Editing an antibody against a Hyphomicrobium META domain

The target is a META domain-containing protein from Hyphomicrobium: MTDITWLAEDIEGRGVVDNVASTFRIDASGKLSGAGGCNRISGTAKIAGEKIAIAPPATTRMMCPPAVMDQEQKFLGALTRARSYKLEGSILRLQGEDGAELLRLVKSD

The starting antibody Fv, with its heavy chain (HC) and light chain (LC) each numbered sequentially, is: VH: EVQLQQSGAELVRPGASVKLSCTASGFSISILGLHWVKQRPEQGLEWIGRINRRDGDAEYDPSFQGKATITADTSSNTAYLELSSLTSEDTAVYYCTRMGVEENFALKYWGQGTSVTVSS VL: DIQMTQSPASLSASVGETVTITCRASGNLYSLLAWYQQKQGKSPQLLVYNANNLADGVPSRFSGSGSGTQYSLKINSLQPEDFGSYYCQHSDSYGKFTFGGGTKLEVK

This is the structural model for those sequences.
Amino acid sequence: MTDITWLAEDIEGRGVVDNVASTFRIDASGKLSGAGGCNRISGTAKIAGEKIAIAPPATTRMMCPPAVMDQEQKFLGALTRARSYKLEGSILRLQGEDGAELLRLVKSD
Amino acid sequence: EVQLQQSGAELVRPGASVKLSCTASGFSISILGLHWVKQRPEQGLEWIGRINRRDGDAEYDPSFQGKATITADTSSNTAYLELSSLTSEDTAVYYCTRMGVEENFALKYWGQGTSVTVSS
Amino acid sequence: DIQMTQSPASLSASVGETVTITCRASGNLYSLLAWYQQKQGKSPQLLVYNANNLADGVPSRFSGSGSGTQYSLKINSLQPEDFGSYYCQHSDSYGKFTFGGGTKLEVK
């Protein structure tokens, strides 16, 4: 799952705002980068087997329209709550501690 | 590598319709939709519309409502722009384009353009 | 709808000069503004997104700035390959795009 840019299609069953891309990429060293929707994000992640833990990402401080900011906050919250993942072809699913799906993402670019 | 390959030049008569195509490679159009942009000779860029990834409906600039029809075929990874009731004002180059992933709200990838000439 | 005014419409300059192109909007763009270069006979190319972020491969002599309703593209030390047309573009949160009227940058 590393060195791939993942694009969110769904955040906790509520989809995404059209044309607002929420993304992350984790490199081989565990460095996370991406876009929350409005702001650039950066941080660290640990991956072991099917387990994943993402420290709360740092963000830039742009102000965007409310719908964009709302998606960004939900995306970042879902990232920090993720505990495991399932990779099926080009689809990545992140699950929380209780096994509930937090994010569905697709391989992009 | 993301690429957008557009159909060839069209010479058409006034009153006819034309259907242009844009085939994507390196991504699925069901995940990231395509936009269409018009440029008349020696003029600026005009956004025509886009196809929504969420529900597959198209959204248009009001000035193109009724003139343009944007569709997609996900099985062939191809978007289409149909222009109806052609007039000399429709003579232009038409681009398909896609938003960047990290370049939010910006059109990063562009097709080569398709020239449409409407002449009697 | 937000209206955008790009100025100047045309500009003559010599290699080595510094030029500034502006884009003014009727409402707050939230820095969701991009700049494009188009050379004659070619497709537009993204230069700047989110007001001040350079796209990959764009020379550092290009810079974008601004916030709110006023934005600028600056080109330091013009090179021969910089002549052409430039466009600003805004996107709202619904995915509707609007281009400025463009600026032709011509060699003096």

All structures here are computed, and every outcome is a prediction drawn from them rather than a measurement.

What does LC Phe97 to Tyr do? It is predicted to be advantageous, and this mutant becomes the working design. The edit adds a hydroxyl to an aromatic ring in CDR-L3. Neither side chain keeps a steady hold on the target at this stage, so the contacts leave the gain unexplained.

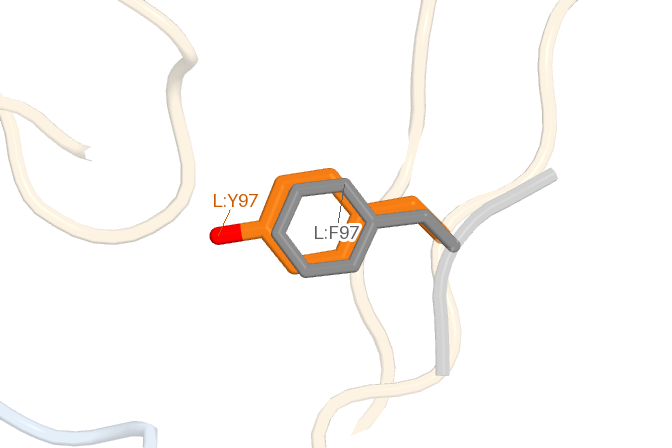
LC Phe97 to Tyr, with the old side chain gray and the new one orange; target residues, otherwise blue, are too distant to appear. Here and below, any dashes link polar atoms that lie close in one sampled model; some don't hold up in repeat predictions, and the text doesn't count them.

How does LC Ser93 to Gln fare? The prediction is advantageous, and the edit is kept. Ser in this CDR-L3 position rests against target Pro65. The longer Gln keeps that contact, reaches target Ala67 and hydrogen-bonds to its backbone, which plausibly accounts for the gain. Elsewhere, CDR-H2 picks up polar contacts with target Val16 and Asp18, while HC Val101 leaves target Thr23.

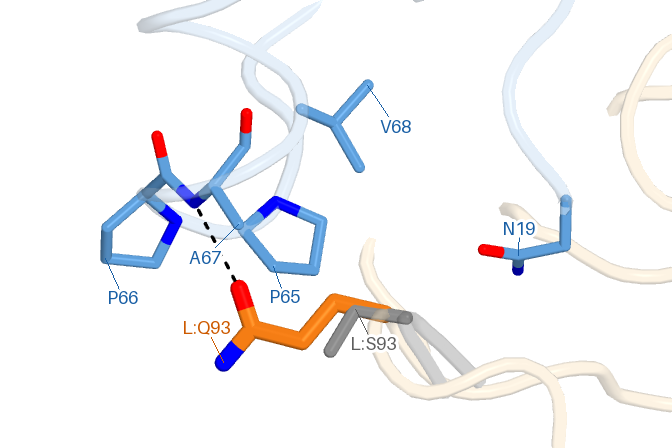
LC Ser93 to Gln, beside target Pro65, Ala67 and Val68.

What comes of changing HC Glu102 to Leu? This mutant is predicted to be advantageous and takes over as the working design. The CDR-H3 Glu, salt-bridged to target Arg40 in the starting design, by now only grazes target Thr23. Leu settles against target Gly34, and neighboring HC Val101 gains a hydrogen bond from its backbone to target Thr23. A nonpolar side chain may suit the exposed strand surface at a glycine better than an unpaired charge does.

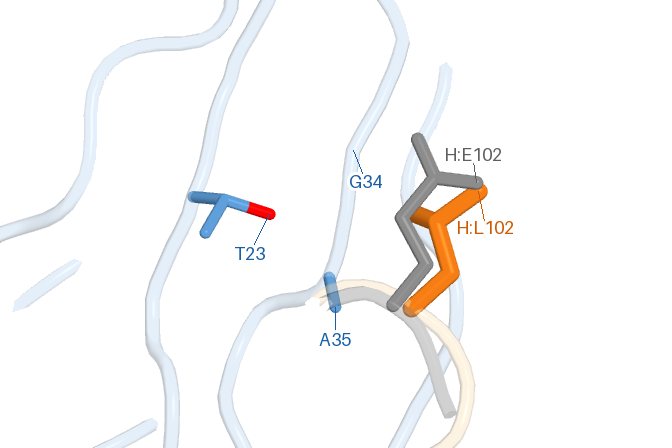
HC Glu102 to Leu, with target Thr23, Gly34 and Ala35.

Does HC Ile31 to Val make a difference? It is predicted to be tolerated, without benefit, so Ile stays. In CDR-H1, Ile touches target Val106 and Ser108, whereas the shorter Val reaches only Val106. The extra reach appears to matter little.

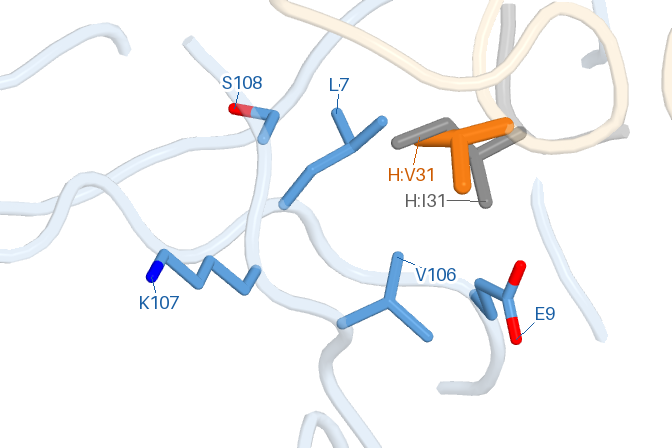
HC Ile31 to Val, near target Val106 and Ser108.

What happens with LC Gly95 to Phe? The predicted effect is neutral, and the edit is not kept. Gly hardly meets target Asn19, while the new CDR-L3 ring lies against both Asn19 and Val20. However, HC Phe105 gives up target Val20 and takes over target Cys64 from LC Tyr30. The added bulk seems to redistribute contact more than add to it.

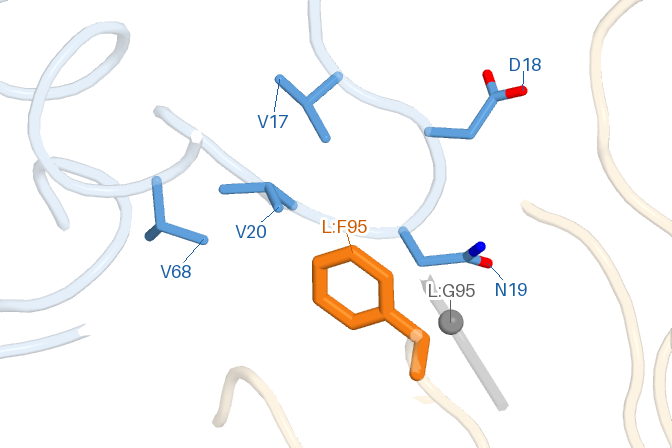
LC Gly95 to Phe, alongside target Asn19 and Val20.

And LC Asp92 to Trp? This edit is predicted to be damaging and is dropped. The backbone of this CDR-L3 Asp hydrogen-bonds to target Asn19; Trp loses that bond and leans on target Pro65. The light chain gains other contacts, but the HC Arg54 salt bridge to target Asp18 and the HC Val101 bond to target Thr23 disappear. The new contacts apparently fail to repay the lost polar ones.

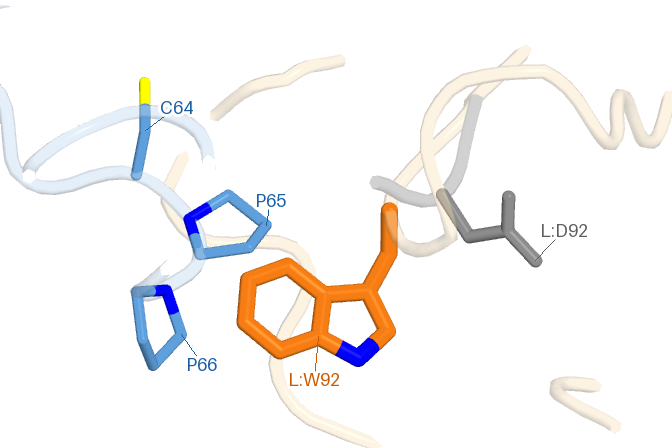
LC Asp92 to Trp, with target Cys64, Pro65 and Pro66.

Where does HC Leu102 to Phe lead? To a mutant predicted to be tolerated but no better, so the working design retains Leu. Both side chains cover target Gly34, and with Phe, HC Asn104 also presses against target Gly37. Nonpolar cover seems to be what counts here, with no premium for a ring.

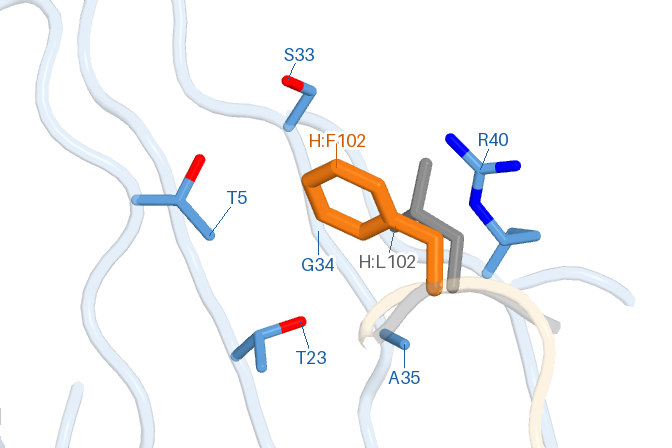
HC Leu102 to Phe, near target Thr23, Gly34 and Arg40.

What is the effect of LC Gln93 to Val? The prediction is essentially unchanged, and Gln remains. Val cannot form the side-chain hydrogen bond to the backbone of target Ala67, but it keeps target Pro65 and adds Val68. Hydrophobic contact with this small helical patch may substitute for the bond.

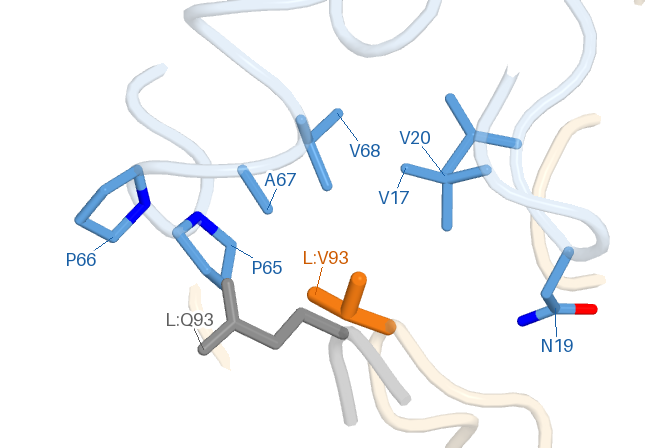
LC Gln93 to Val, beside target Pro65, Ala67 and Val68.

How does the design respond to HC Arg50 to Tyr? The edit is computed to be damaging, and Arg stays. This CDR-H2 Arg only brushes target Asp18 and Asn19. Tyr hydrogen-bonds to both and lies against Asn19, while HC Asn52 loses touch with target Asp18. The added bonds do not explain the decline; removing a positive charge near the acidic Asp18 is a possible cause.

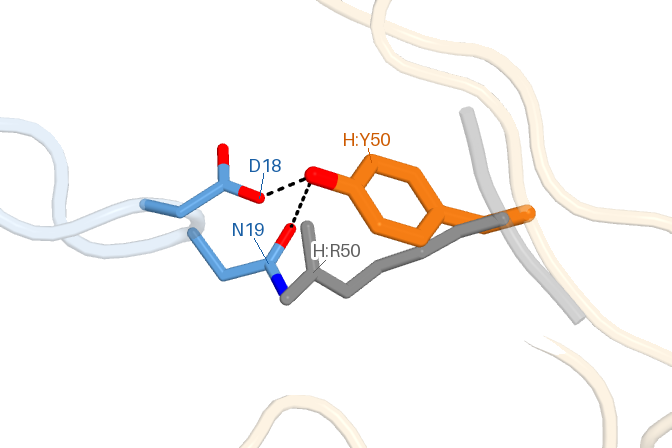
HC Arg50 to Tyr, with target Asp18 and Asn19.

What about HC Arg53 to Ile? A damaging effect is predicted, so the mutant is set aside. Arg, also in CDR-H2, hydrogen-bonds to the target backbone at Asp18 and Val20. Ile touches Asp18 and bonds to it through its own backbone, but its side chain has no donor. Losing Arg's long polar reach is the likely cost.

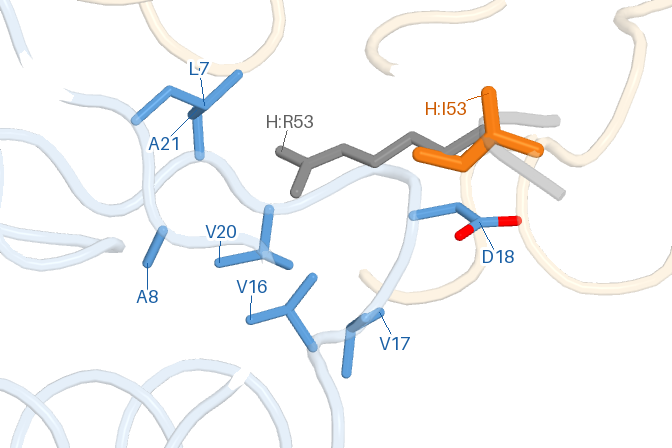
HC Arg53 to Ile, near target Leu7, Asp18 and Val20.

What follows from LC Gln93 to Ser? This return to the starting residue is predicted to be damaging and is not adopted. Ser still meets target Pro65 but loses the bond to Ala67. Since Val also lacks that bond and is tolerated, the position probably needs some contact beyond Pro65, whether polar or hydrophobic.

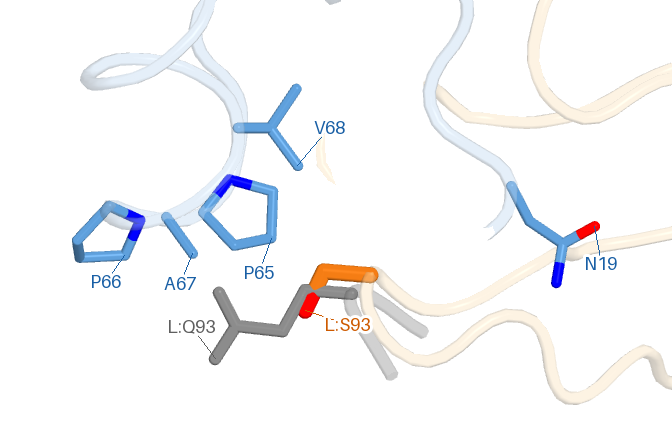
LC Gln93 to Ser, alongside target Pro65, Ala67 and Val68.

Does HC Phe27 to Gly change the picture? Removing the ring is predicted to be tolerated, and the working design stays as it is. Either residue in this CDR-H1 position only skims target Asp109. Elsewhere, HC Val101 gains target Thr5 and LC Gln93 loses its bond to target Ala67, changes that may offset each other.

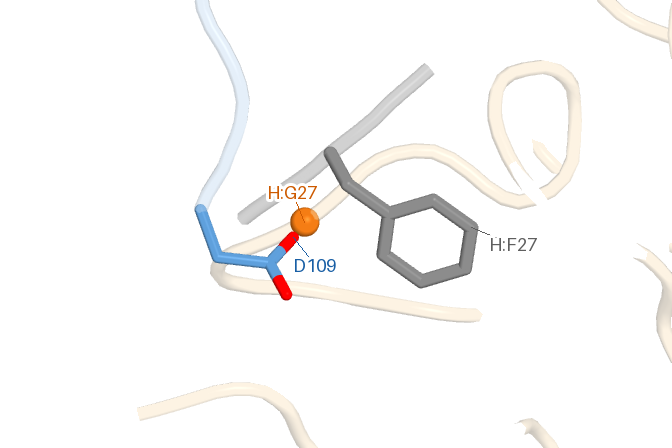
HC Phe27 to Gly, with target Asp109.

How does LC Ser91 to Asp turn out? It is predicted to be severely damaging and is discarded. Ser in CDR-L3 sits just within reach of target Asn19, whereas Asp has no stable target contact. The hydrogen bonds from HC Val101 to target Thr23 and from LC Gln93 to target Ala67 also go, although HC His35 gains one to target Asn19. A carboxylate is costly to bury without a partner and may unsettle the surrounding loops.

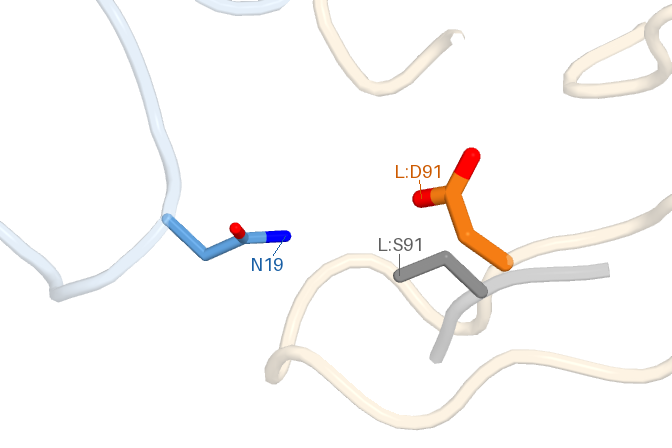
LC Ser91 to Asp, near target Asn19.

What does LC Asp92 to Gly bring? The modelled result is strongly damaging, and Asp is retained. As with Trp, the backbone bond to target Asn19 vanishes, and Gly makes no lasting contact in its place. CDR-H3 also loses hydrogen bonds to target Ala21 and Thr23, despite gaining one to Cys38. Because the bond to Asn19 comes from the backbone, the Asp side chain may act by holding the loop in shape.

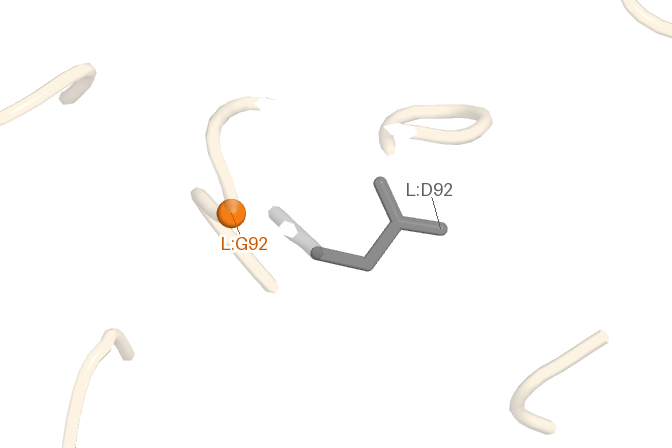
LC Asp92 to Gly, with the old binder overlaid on the new pose and no target residue near enough to draw.

And HC Phe27 to Leu? This mutant is predicted to be damaging, so Phe stays. Leu, like Phe, scarcely reaches target Asp109. HC Tyr109 gains a hydrogen bond to that residue, and HC Ile31 loses target Ser108. These contacts do not explain why Leu costs something when Gly does not.

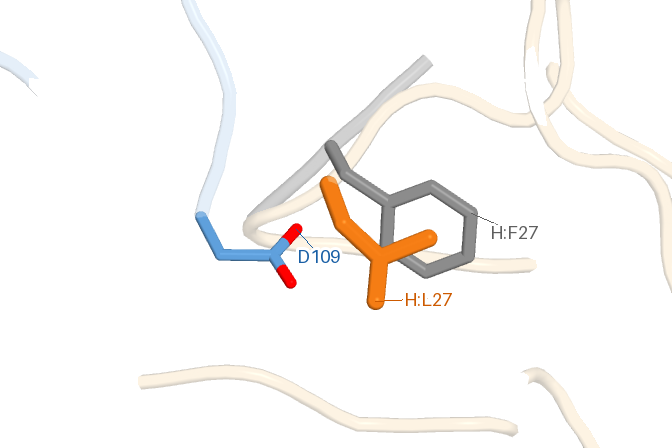
HC Phe27 to Leu, beside target Asp109.

What results from HC Gly100 to Ser? The edit is predicted to be advantageous and joins the working design. Gly lightly touches target Ala21, and Ser has no steady target contact, so the benefit is probably indirect, perhaps through a less flexible CDR-H3. HC Val101 now meets target Ala21, HC Arg50 hydrogen-bonds to target Asn19, and framework LC Tyr49 bonds to target Arg40. These gains seem to outweigh the losses, which include the LC Gln93 bond to target Ala67.

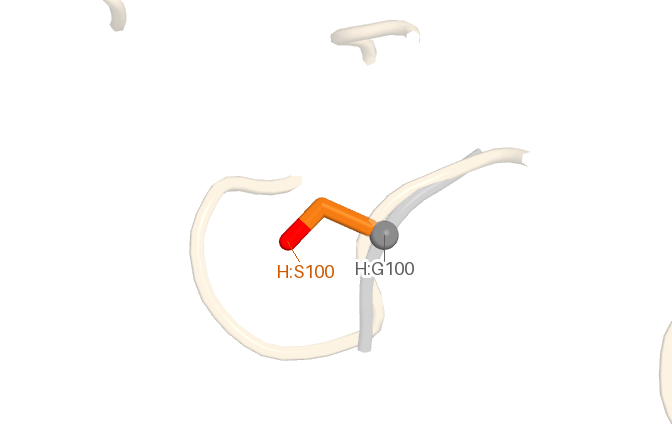
HC Gly100 to Ser, with no target residue close enough to show.

How does HC Arg50 to Lys compare? It is predicted to be tolerated, with no gain, and Arg is kept. Arg lies against target Asn19 and hydrogen-bonds to it, while Lys instead forms a salt bridge with target Asp18. Taken with the Tyr mutant, this suggests that a flexible, positive side chain matters more than its exact partner.

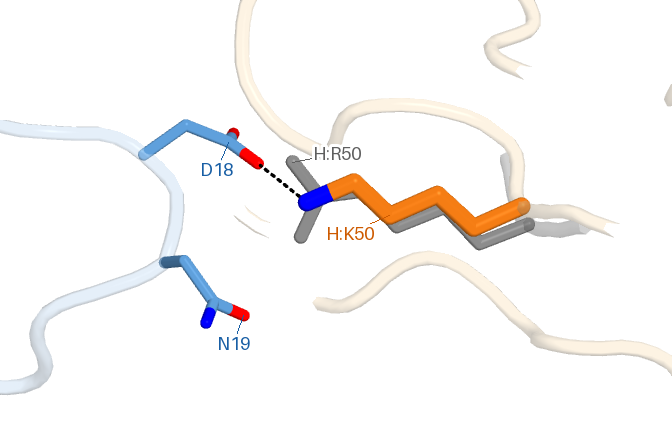
HC Arg50 to Lys, with target Asp18 and Asn19.

Which design is best overall? The one combining LC Phe97 to Tyr, LC Ser93 to Gln, HC Glu102 to Leu and HC Gly100 to Ser. It is predicted to be far better than the start, and its interface is modelled with confidence.

Its sequence is: VH: EVQLQQSGAELVRPGASVKLSCTASGFSISILGLHWVKQRPEQGLEWIGRINRRDGDAEYDPSFQGKATITADTSSNTAYLELSSLTSEDTAVYYCTRMSVLENFALKYWGQGTSVTVSS VL: DIQMTQSPASLSASVGETVTITCRASGNLYSLLAWYQQKQGKSPQLLVYNANNLADGVPSRFSGSGSGTQYSLKINSLQPEDFGSYYCQHSDQYGKYTFGGGTKLEVK

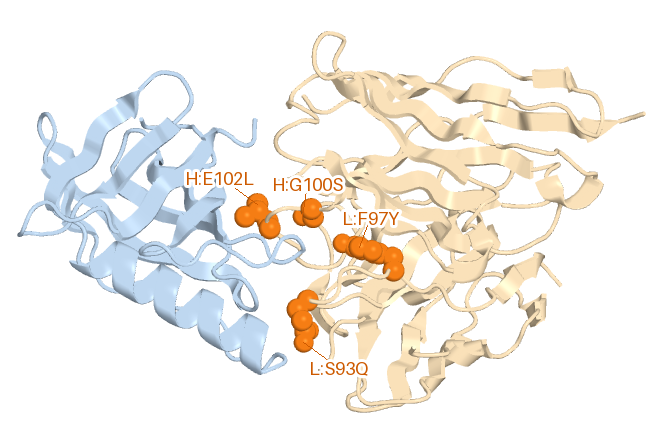
The whole final complex, with the target pale blue, the binder pale orange and side chains that differ from the start as orange spheres.

What does this target want from a binder? The predictions favor polar partners around the target loop from Asp18 to Val20. In the final design, HC Arg53 bonds to that loop's backbone, while HC Arg50, LC Ser91, LC Tyr97 and the backbone of LC Asp92 hydrogen-bond to target Asn19. Among the residues tried, the preferences are Arg or Lys at HC 50, Arg at HC 53, Ser at LC 91, Asp at LC 92 and Tyr at LC 97.

Around this center, they favor Ser at HC 100, nonpolar Leu or Phe at HC 102 over target Gly34, and Gln or Val at LC 93 beside target Pro65. HC Asn104 bonds to the target backbone at Ala21 and Gly37, HC Phe105 covers target Val20 and Val68, and LC Tyr30 lies against target Cys64 and Pro65, though no mutant tests these positions.

The predictions argue most strongly against Asp at LC 91 and Gly at LC 92. They also disfavor Trp at LC 92, Ser at LC 93, Leu at HC 27, Tyr at HC 50 and Ile at HC 53. Extra aromatic bulk at LC 95 or HC 102 brings no predicted benefit.